How do you grip a protein surface that carries both signs of charge side by side? Our site, on a PII-like signaling protein from an unclassified Parabacteroides, is largely helical, with arginines, a lysine and a glutamate crowded together next to a nonpolar patch. A binder has to compensate these charges for the water it displaces. Ours is a nanobody, numbered sequentially along its chain, as is the target. Every structure here is a model, and every effect on binding is a computed judgment of that model's interface, never a measurement.

The target sequence is: MRTIRIYFEYGTKAGGLTRWQRAWNNRLANRLMKRCKEAGLQQVIFFNVEAGYLNGQAIQWGISEIPSPRKPQCLEITDTADNISTFLKTAKQLLENTRIIAVEKQEIIELSNL

The starting nanobody is: QVQLQESGGGLVQAGGSLRLSCAVSGSVSNIYRMDWYRQAPGKQRELVASLSSVGRTNYADSVKGRFTITRDNAKNTVYLQMNSLKPEDTAVYYCHAVYFDDDSPDDRYDYWGQGTQVTVSS

Structure prediction before any mutation:
């Protein structure tokens, strides 16, 4: 099993013509989640970031109701290395403006084995 | 944009086997799931088998153990191997693809083939 974390800014793929469309259907996080589900990945979790920064940029604070375009977002995937590799190849174009970090040296703890 | 063309249907005796093929053309790299559906006369179209892009499969209970979905990436072709066929398997079988457009605000597309008839006689 492998876990990866995909980091990107809230404003990545800030398309849409209305506030509703931009907020709900066109965000990269939402688009990635749908693709992950249809690709058959085992576990996908989206983390809403309270505060932070990417690429050495200014700190983004989560105080406002309207997130900054630079506010960090993180989507975490856990599956086999082969399945994650297959997904990344399939979604490569969508992932071009993201930073992907692999989480190393992890194990699943089965309560039935304790 | 994706185009799907089924083949391999026909008439077969109960207990026999058929292999359906779905040739896929167009933007195949953006397909996230391939499915086989079937529709018998007077019934709703039902899911028979699914194959996700990472290789996970799902089958309708009525076909588990008898049907197998596979993919040949070199030929851009998805197959449905149907063994131990029964008269109730008689239907038009449709290939289906779940596609995501990277450049469109409308994100998901569903593509369907024209269908191929499978008839199982007793």
């Amino acid at each position: 099993m492998r876990t990866i974390r995909i980091y990107f800014e809230y404003g990545t793929k800030a398309g849409g013509l209305t506030r509703w469309q931009r907020a709900w259907n066109n965000r990269l996080a939402n688009r990635l989640m749908k693709r992950c589900k249809e690709a058959g990945l085992q576990q996908v979790i989206f983390f809403n970031v309270e505060a932070g920064y990417l690429n050495g940029q200014a700190i983004q604070w989560g105080i406002s109701e309207i997130p900054s375009p630079r506010k960090p977002q993180c989507l975490e995937i856990t599956d086999t290395a082969d399945n994650i590799s297959t997904f990344l190849k399939t979604a490569k174009q969508l992932l071009e403006n993201t930073r992907i970090i692999a989480v190393e040296k992890q194990e699943i703890i089965e309560l039935s084995n304790l | 944009q994706v185009q799907l063309q089924e083949s391999g249907g026909g008439l077969v005796q109960a207990g026999g086997s058929l292999r359906l093929s779905c040739a896929v053309s167009g933007s195949v790299s953006n397909i996230y799931r391939m499915d086989w559906y079937r529709q018998a006369p007077g019934k709703q179209r039902e899911l028979v088998a699914s194959l996700s892009s990472v290789g996970r499969t799902n089958y309708a209970d009525s076909v588990k153990g008898r049907f197998t979905i596979t993919r040949d990436n070199a030929k851009n072709t998805v197959y449905l191997q149907m063994n131990s066929l029964k008269p109730e398997d008689t239907a038009v079988y449709y290939c289906h693809a779940v596609y995501f457009d990277d450049d469109s605000p409308d994100d998901r597309y569903d593509y369907w083939g024209q269908g191929t008839q499978v008839t199982v006689s007793s």

The binder's CDR1 and CDR3 meet the helix carrying target R31, K34, R35 and E38, while CDR2 reaches the helix's end at A39 and G40. We compare each variant with the baseline, the best design so far.

We begin with F100W in CDR3, where the phenylalanine lies against target K34, R35 and E38. This variant is expected to bind less tightly than the baseline. Tryptophan covers the same residues, and binder S104 gains a backbone hydrogen bond to R31, but binder Y32, V54 and D102 lose contacts with target R35, T86 and Q93, respectively. The larger ring may be nudging its neighbors out of place.

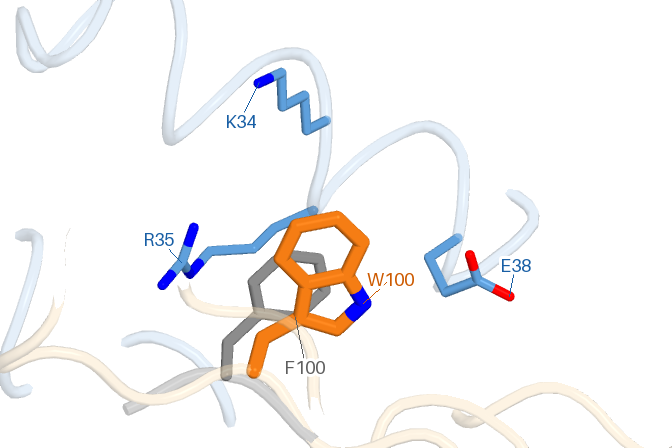
F100W beside target K34, R35 and E38, with the old side chain gray, the new one orange and target residues blue. Throughout, dashed lines are the polar contacts of just the one model drawn; only those that persist from model to model count as bonds in the text.

Next comes Y32I in CDR1. The tyrosine hydrogen-bonds to target R35 and nestles among R35, E38, A39, F87 and T90. Introducing Y32I is predicted to lower binding sharply. The model cannot place this variant reliably, so we have no new contacts to inspect. Presumably a short, branched side chain cannot fill the space that the ring occupies.

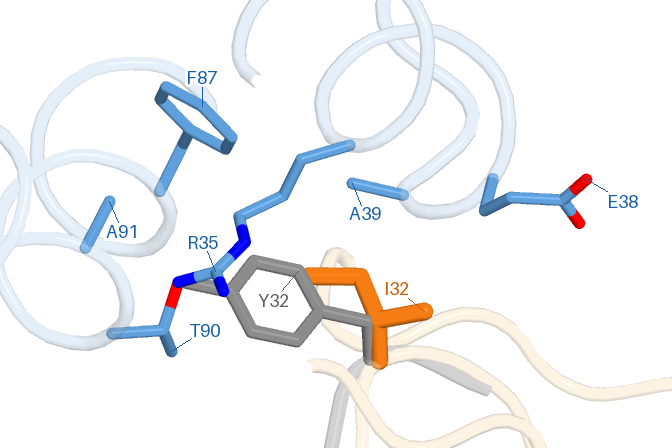
Y32I with target R35, E38, A39, F87, T90 and A91.

Now take R56K/D101N. In CDR2, R56 forms a salt bridge with target D79, hydrogen-bonds to the G40 backbone and leans on Q42; in CDR3, D101 makes backbone hydrogen bonds with R31 and R35. Predicted binding under this pair is severely impaired, and no trustworthy arrangement emerges. Lysine has less reach than arginine, and asparagine removes a negative charge near target arginines. Either could matter.

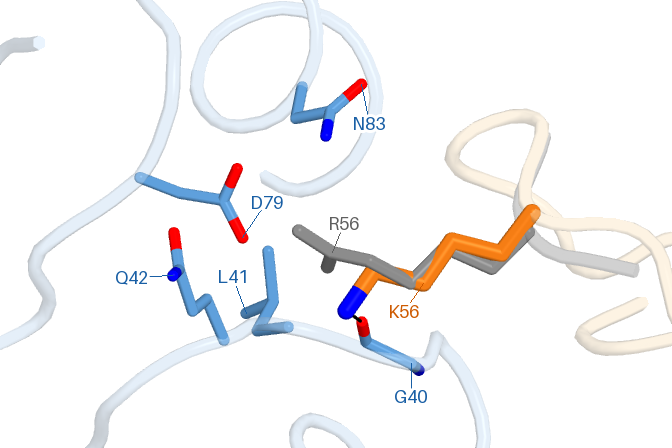
R56K with target G40, L41, Q42, D79 and N83.

D103N changes a CDR3 aspartate that only grazes target R31 and Q93. Relative to the baseline, D103N is predicted to bind better, and we carry it forward. The asparagine hydrogen-bonds to Q93, although binder Y32 loses its hydrogen bond to R35. An amide can both donate and accept, so it plausibly suits glutamine better than a charge with no firm partner does.

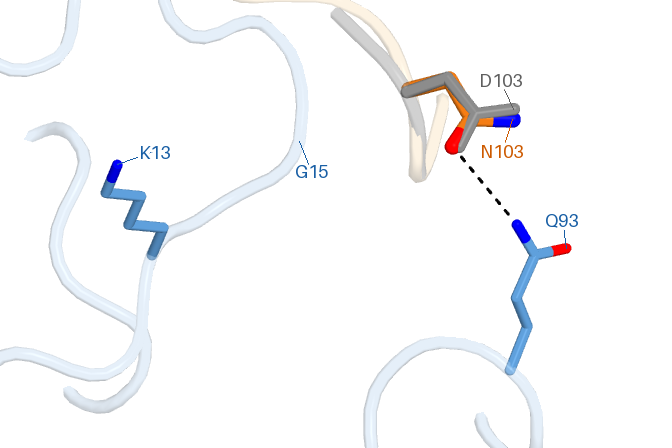
D103N with target K13, G15 and Q93.

F100Y adds a hydroxyl to the ring resting on target K34, R35 and E38. If the binder takes on this swap, its engagement is expected to weaken. Tyrosine hydrogen-bonds to E38 and still touches R35, but leaves K34. Perhaps the new bond does not repay the lost packing and the cost of stripping water from a hydroxyl.

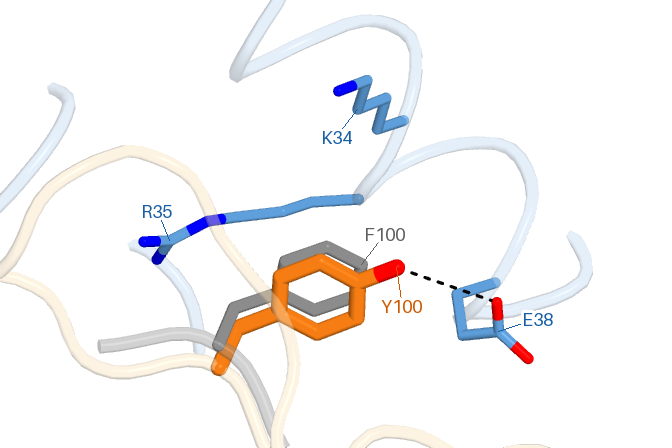
F100Y with target K34, R35 and E38.

F100L/D101Y alters that same phenylalanine along with its neighbor, whose backbone hydrogen bond now goes only to target R31. The prediction comes back far worse than the baseline, with the binder's position unresolved. We have removed a flat ring and traded an acid for a bulky residue near arginines, and we cannot separate those effects.

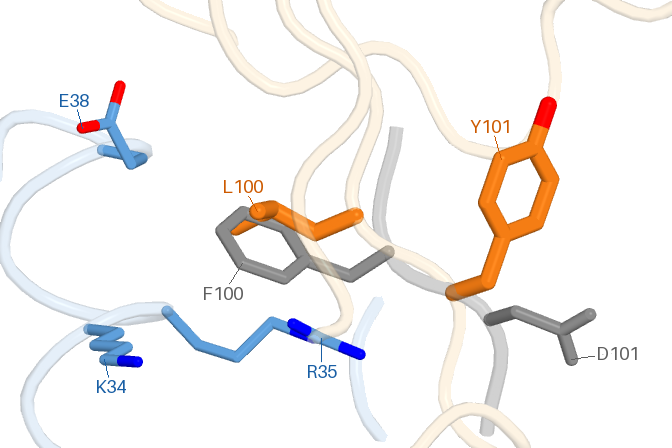
F100L/D101Y with target K34, R35 and E38.

Back in CDR1, R33Q replaces an arginine that forms a salt bridge with target E38. This variant is expected to bind much less tightly than the baseline, and it yields no dependable complex. Glutamine is shorter and neutral, so the likely lesson is that E38 needs a positive partner here, even with binder R108 also available.

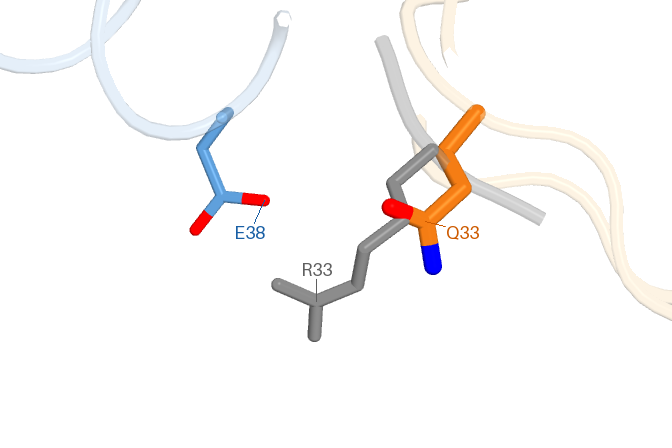
R33Q with target E38.

Consider D101Q/P105S, both in CDR3. D101 has its backbone hydrogen bond to target R31, and P105 just brushes N26. Introducing the pair is expected to lower binding. The serine touches and hydrogen-bonds to target Q21, but the glutamine merely skims R35. Binder D102 and D107 lose their salt bridges to R35 and R31, respectively, and V54 leaves T86. Either swap might reshape the loop, costing more than the serine gains.

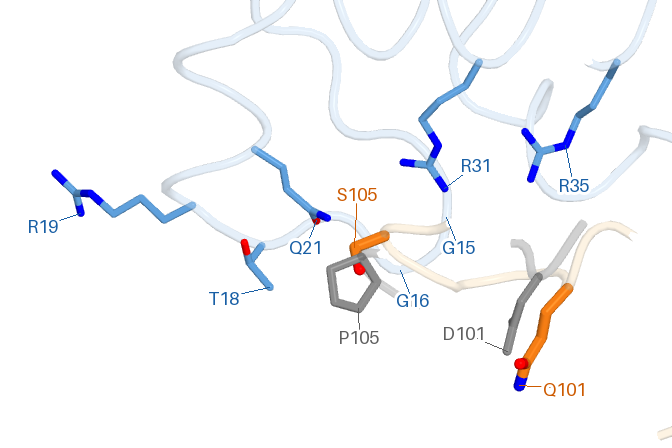
D101Q/P105S with target G15, G16, T18, R19, Q21, R31 and R35.

We return to F100W, now with N103 in place and the phenylalanine still against target K34, R35 and E38. Modelled binding is again impaired. Tryptophan keeps those contacts and binder D101 regains a backbone hydrogen bond to R35, while binder R56 slips off Q42. The details differ from before, but again the extra bulk seems to disturb contacts elsewhere.

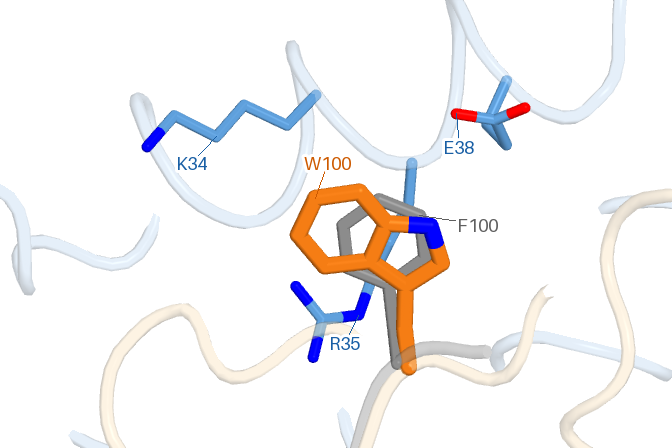
F100W on the N103 baseline, with target K34, R35 and E38.

F100D puts an acid where the ring meets target K34, R35 and E38. Relative to the baseline, it is predicted to bind far worse, and the model settles on no convincing placement. Aspartate gives up the ring's packing surface and brings a negative charge near E38. That suggests this position serves to cover the long stems of the charged side chains.

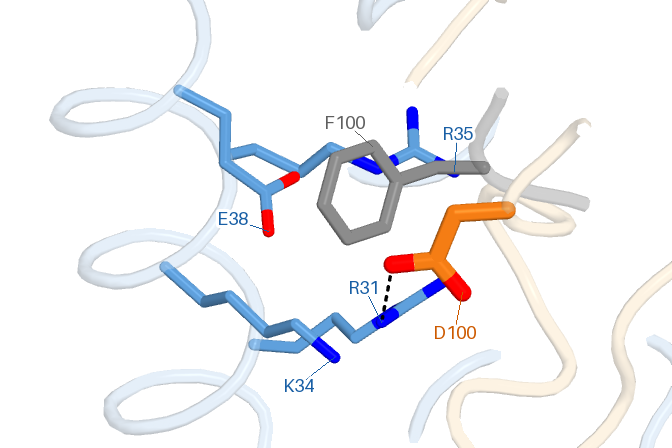
F100D with target R31, K34, R35 and E38.

Y32F/D101I removes the hydroxyl from the ring lying among target R35, E38, A39, F87 and T90, and replaces the aspartate with the backbone bond to R31. With both swaps, engagement is expected to be badly impaired; the docking becomes uncertain. Y32 had already lost its hydrogen bond, so we might suspect isoleucine, but this pair cannot show that phenylalanine is harmless.

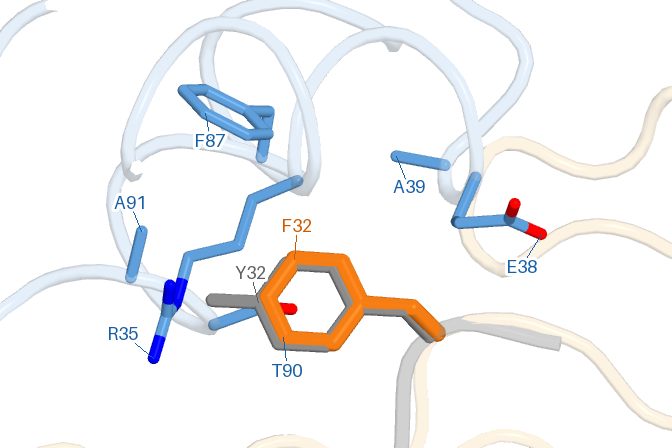
Y32F with target R35, E38, A39, F87, T90 and A91.

F100W/D102Y combines the larger ring over target K34, R35 and E38 with a swap at D102, which makes a salt bridge with R35, forms a backbone hydrogen bond with R31 and touches Q93. The computed verdict is far worse than the baseline, without a credible bound structure. Tryptophan alone was less damaging in the predictions, so losing the aspartate's charge, or accommodating another ring, probably adds to the harm.

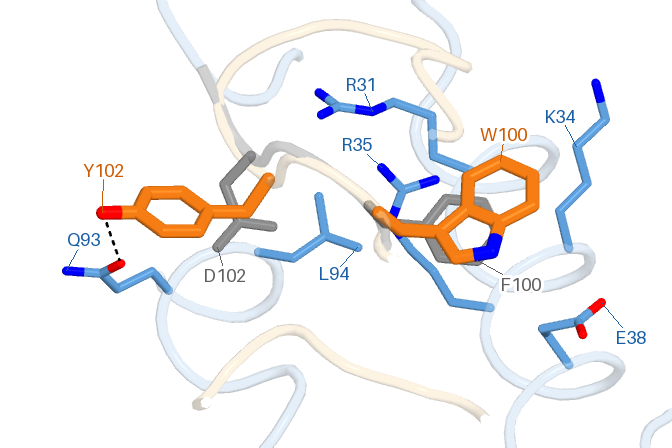
F100W/D102Y with target R31, K34, R35, E38, Q93 and L94.

Now S52T/Y109I. In CDR2, the serine touches target A39 and hydrogen-bonds to its backbone; Y109, in CDR3, has no lasting contact with the target. This variant is expected to bind more tightly, and it becomes the baseline. Threonine keeps the serine's contacts and extends its packing to G40, while I109 stays off the target and binder D102 loses contact with Q93. The added methyl may fit the helix end nicely, but isoleucine could act indirectly, so neither swap gets sole credit.

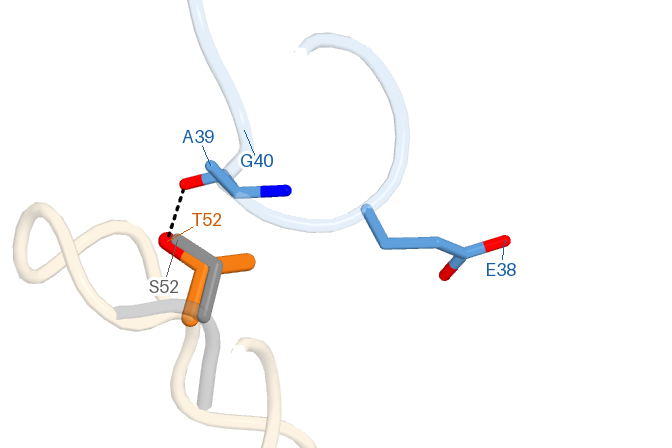
S52T with target E38, A39 and G40.

T52W/P105T changes that threonine, with its hold on target A39 and G40, and the proline, which now rests on Q21. Introducing both is predicted to lower binding drastically, leaving no reliable model of the complex. Tryptophan lacks the hydroxyl and may be too large so near the target backbone, though losing proline could also loosen CDR3.

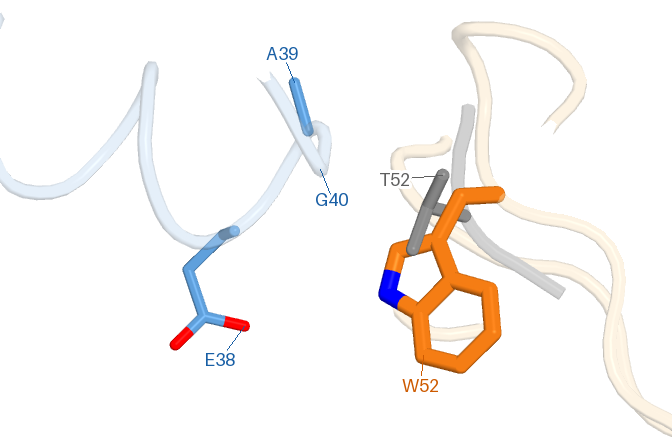
T52W with target E38, A39 and G40.

R108K exchanges one positive side chain for another at CDR3's salt bridge with target E38. Predicted binding under this swap is impaired. Lysine keeps the bridge, and binder D102 even recovers its contact with Q93, so the contacts do not explain the drop. Arginine's broader, flat head may simply hold glutamate better.

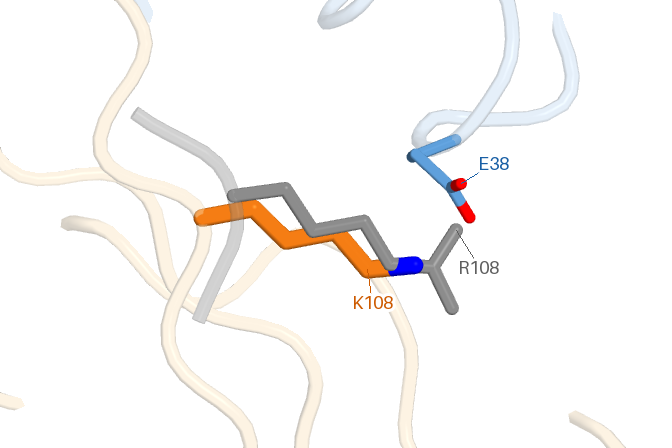
R108K with target E38.

R56L puts a nonpolar residue in place of the arginine that engages target G40, Q42 and D79. Relative to the baseline, it is predicted to bind far worse, and its placement is unreliable. Leucine can supply neither the salt bridge nor the side-chain hydrogen bond. Because this swap comes alone, it implicates R56 directly, as the earlier pair with lysine could not.

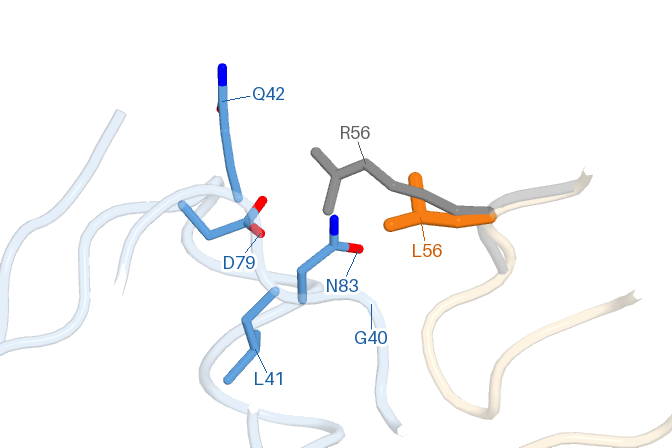
R56L laid onto the earlier design's pose, with target G40, L41, Q42, D79 and N83.

The best design overall is therefore S52T/D103N/Y109I, which has a confidently modelled interface and is predicted to bind better than the start.

Its sequence is: QVQLQESGGGLVQAGGSLRLSCAVSGSVSNIYRMDWYRQAPGKQRELVASLTSVGRTNYADSVKGRFTITRDNAKNTVYLQMNSLKPEDTAVYYCHAVYFDDNSPDDRIDYWGQGTQVTVSS

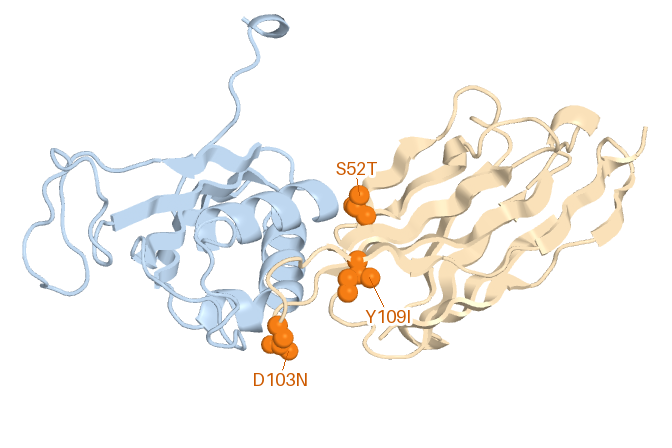
The whole final complex, with the target pale blue, the binder pale orange and side chains that differ from the start as orange spheres.

So what does this target want? The predictions favor charges matched to their partners: binder R33 and R108 on target E38, binder R56 on D79, and the aspartates at 102 and 107 facing the basic cluster of R31, K34 and R35. They favor tyrosine at binder 32, reaching toward F87 and T90, and phenylalanine at 100, lying across the charged helix. At the helix end, the favored design has a small hydroxyl-bearing residue at 52, with V54 hydrogen-bonding backbone to backbone with A39. Opposite target Q93, a neutral amide is preferred to aspartate at 103.

The predictions argue against shortening or neutralizing those arginines, making residue 100 larger or more polar, and giving up the ring at 32. Be cautious, too, about bulk at 52 and about replacing D101, D102 or P105: every such variant is predicted to bind worse, although each carries a second swap.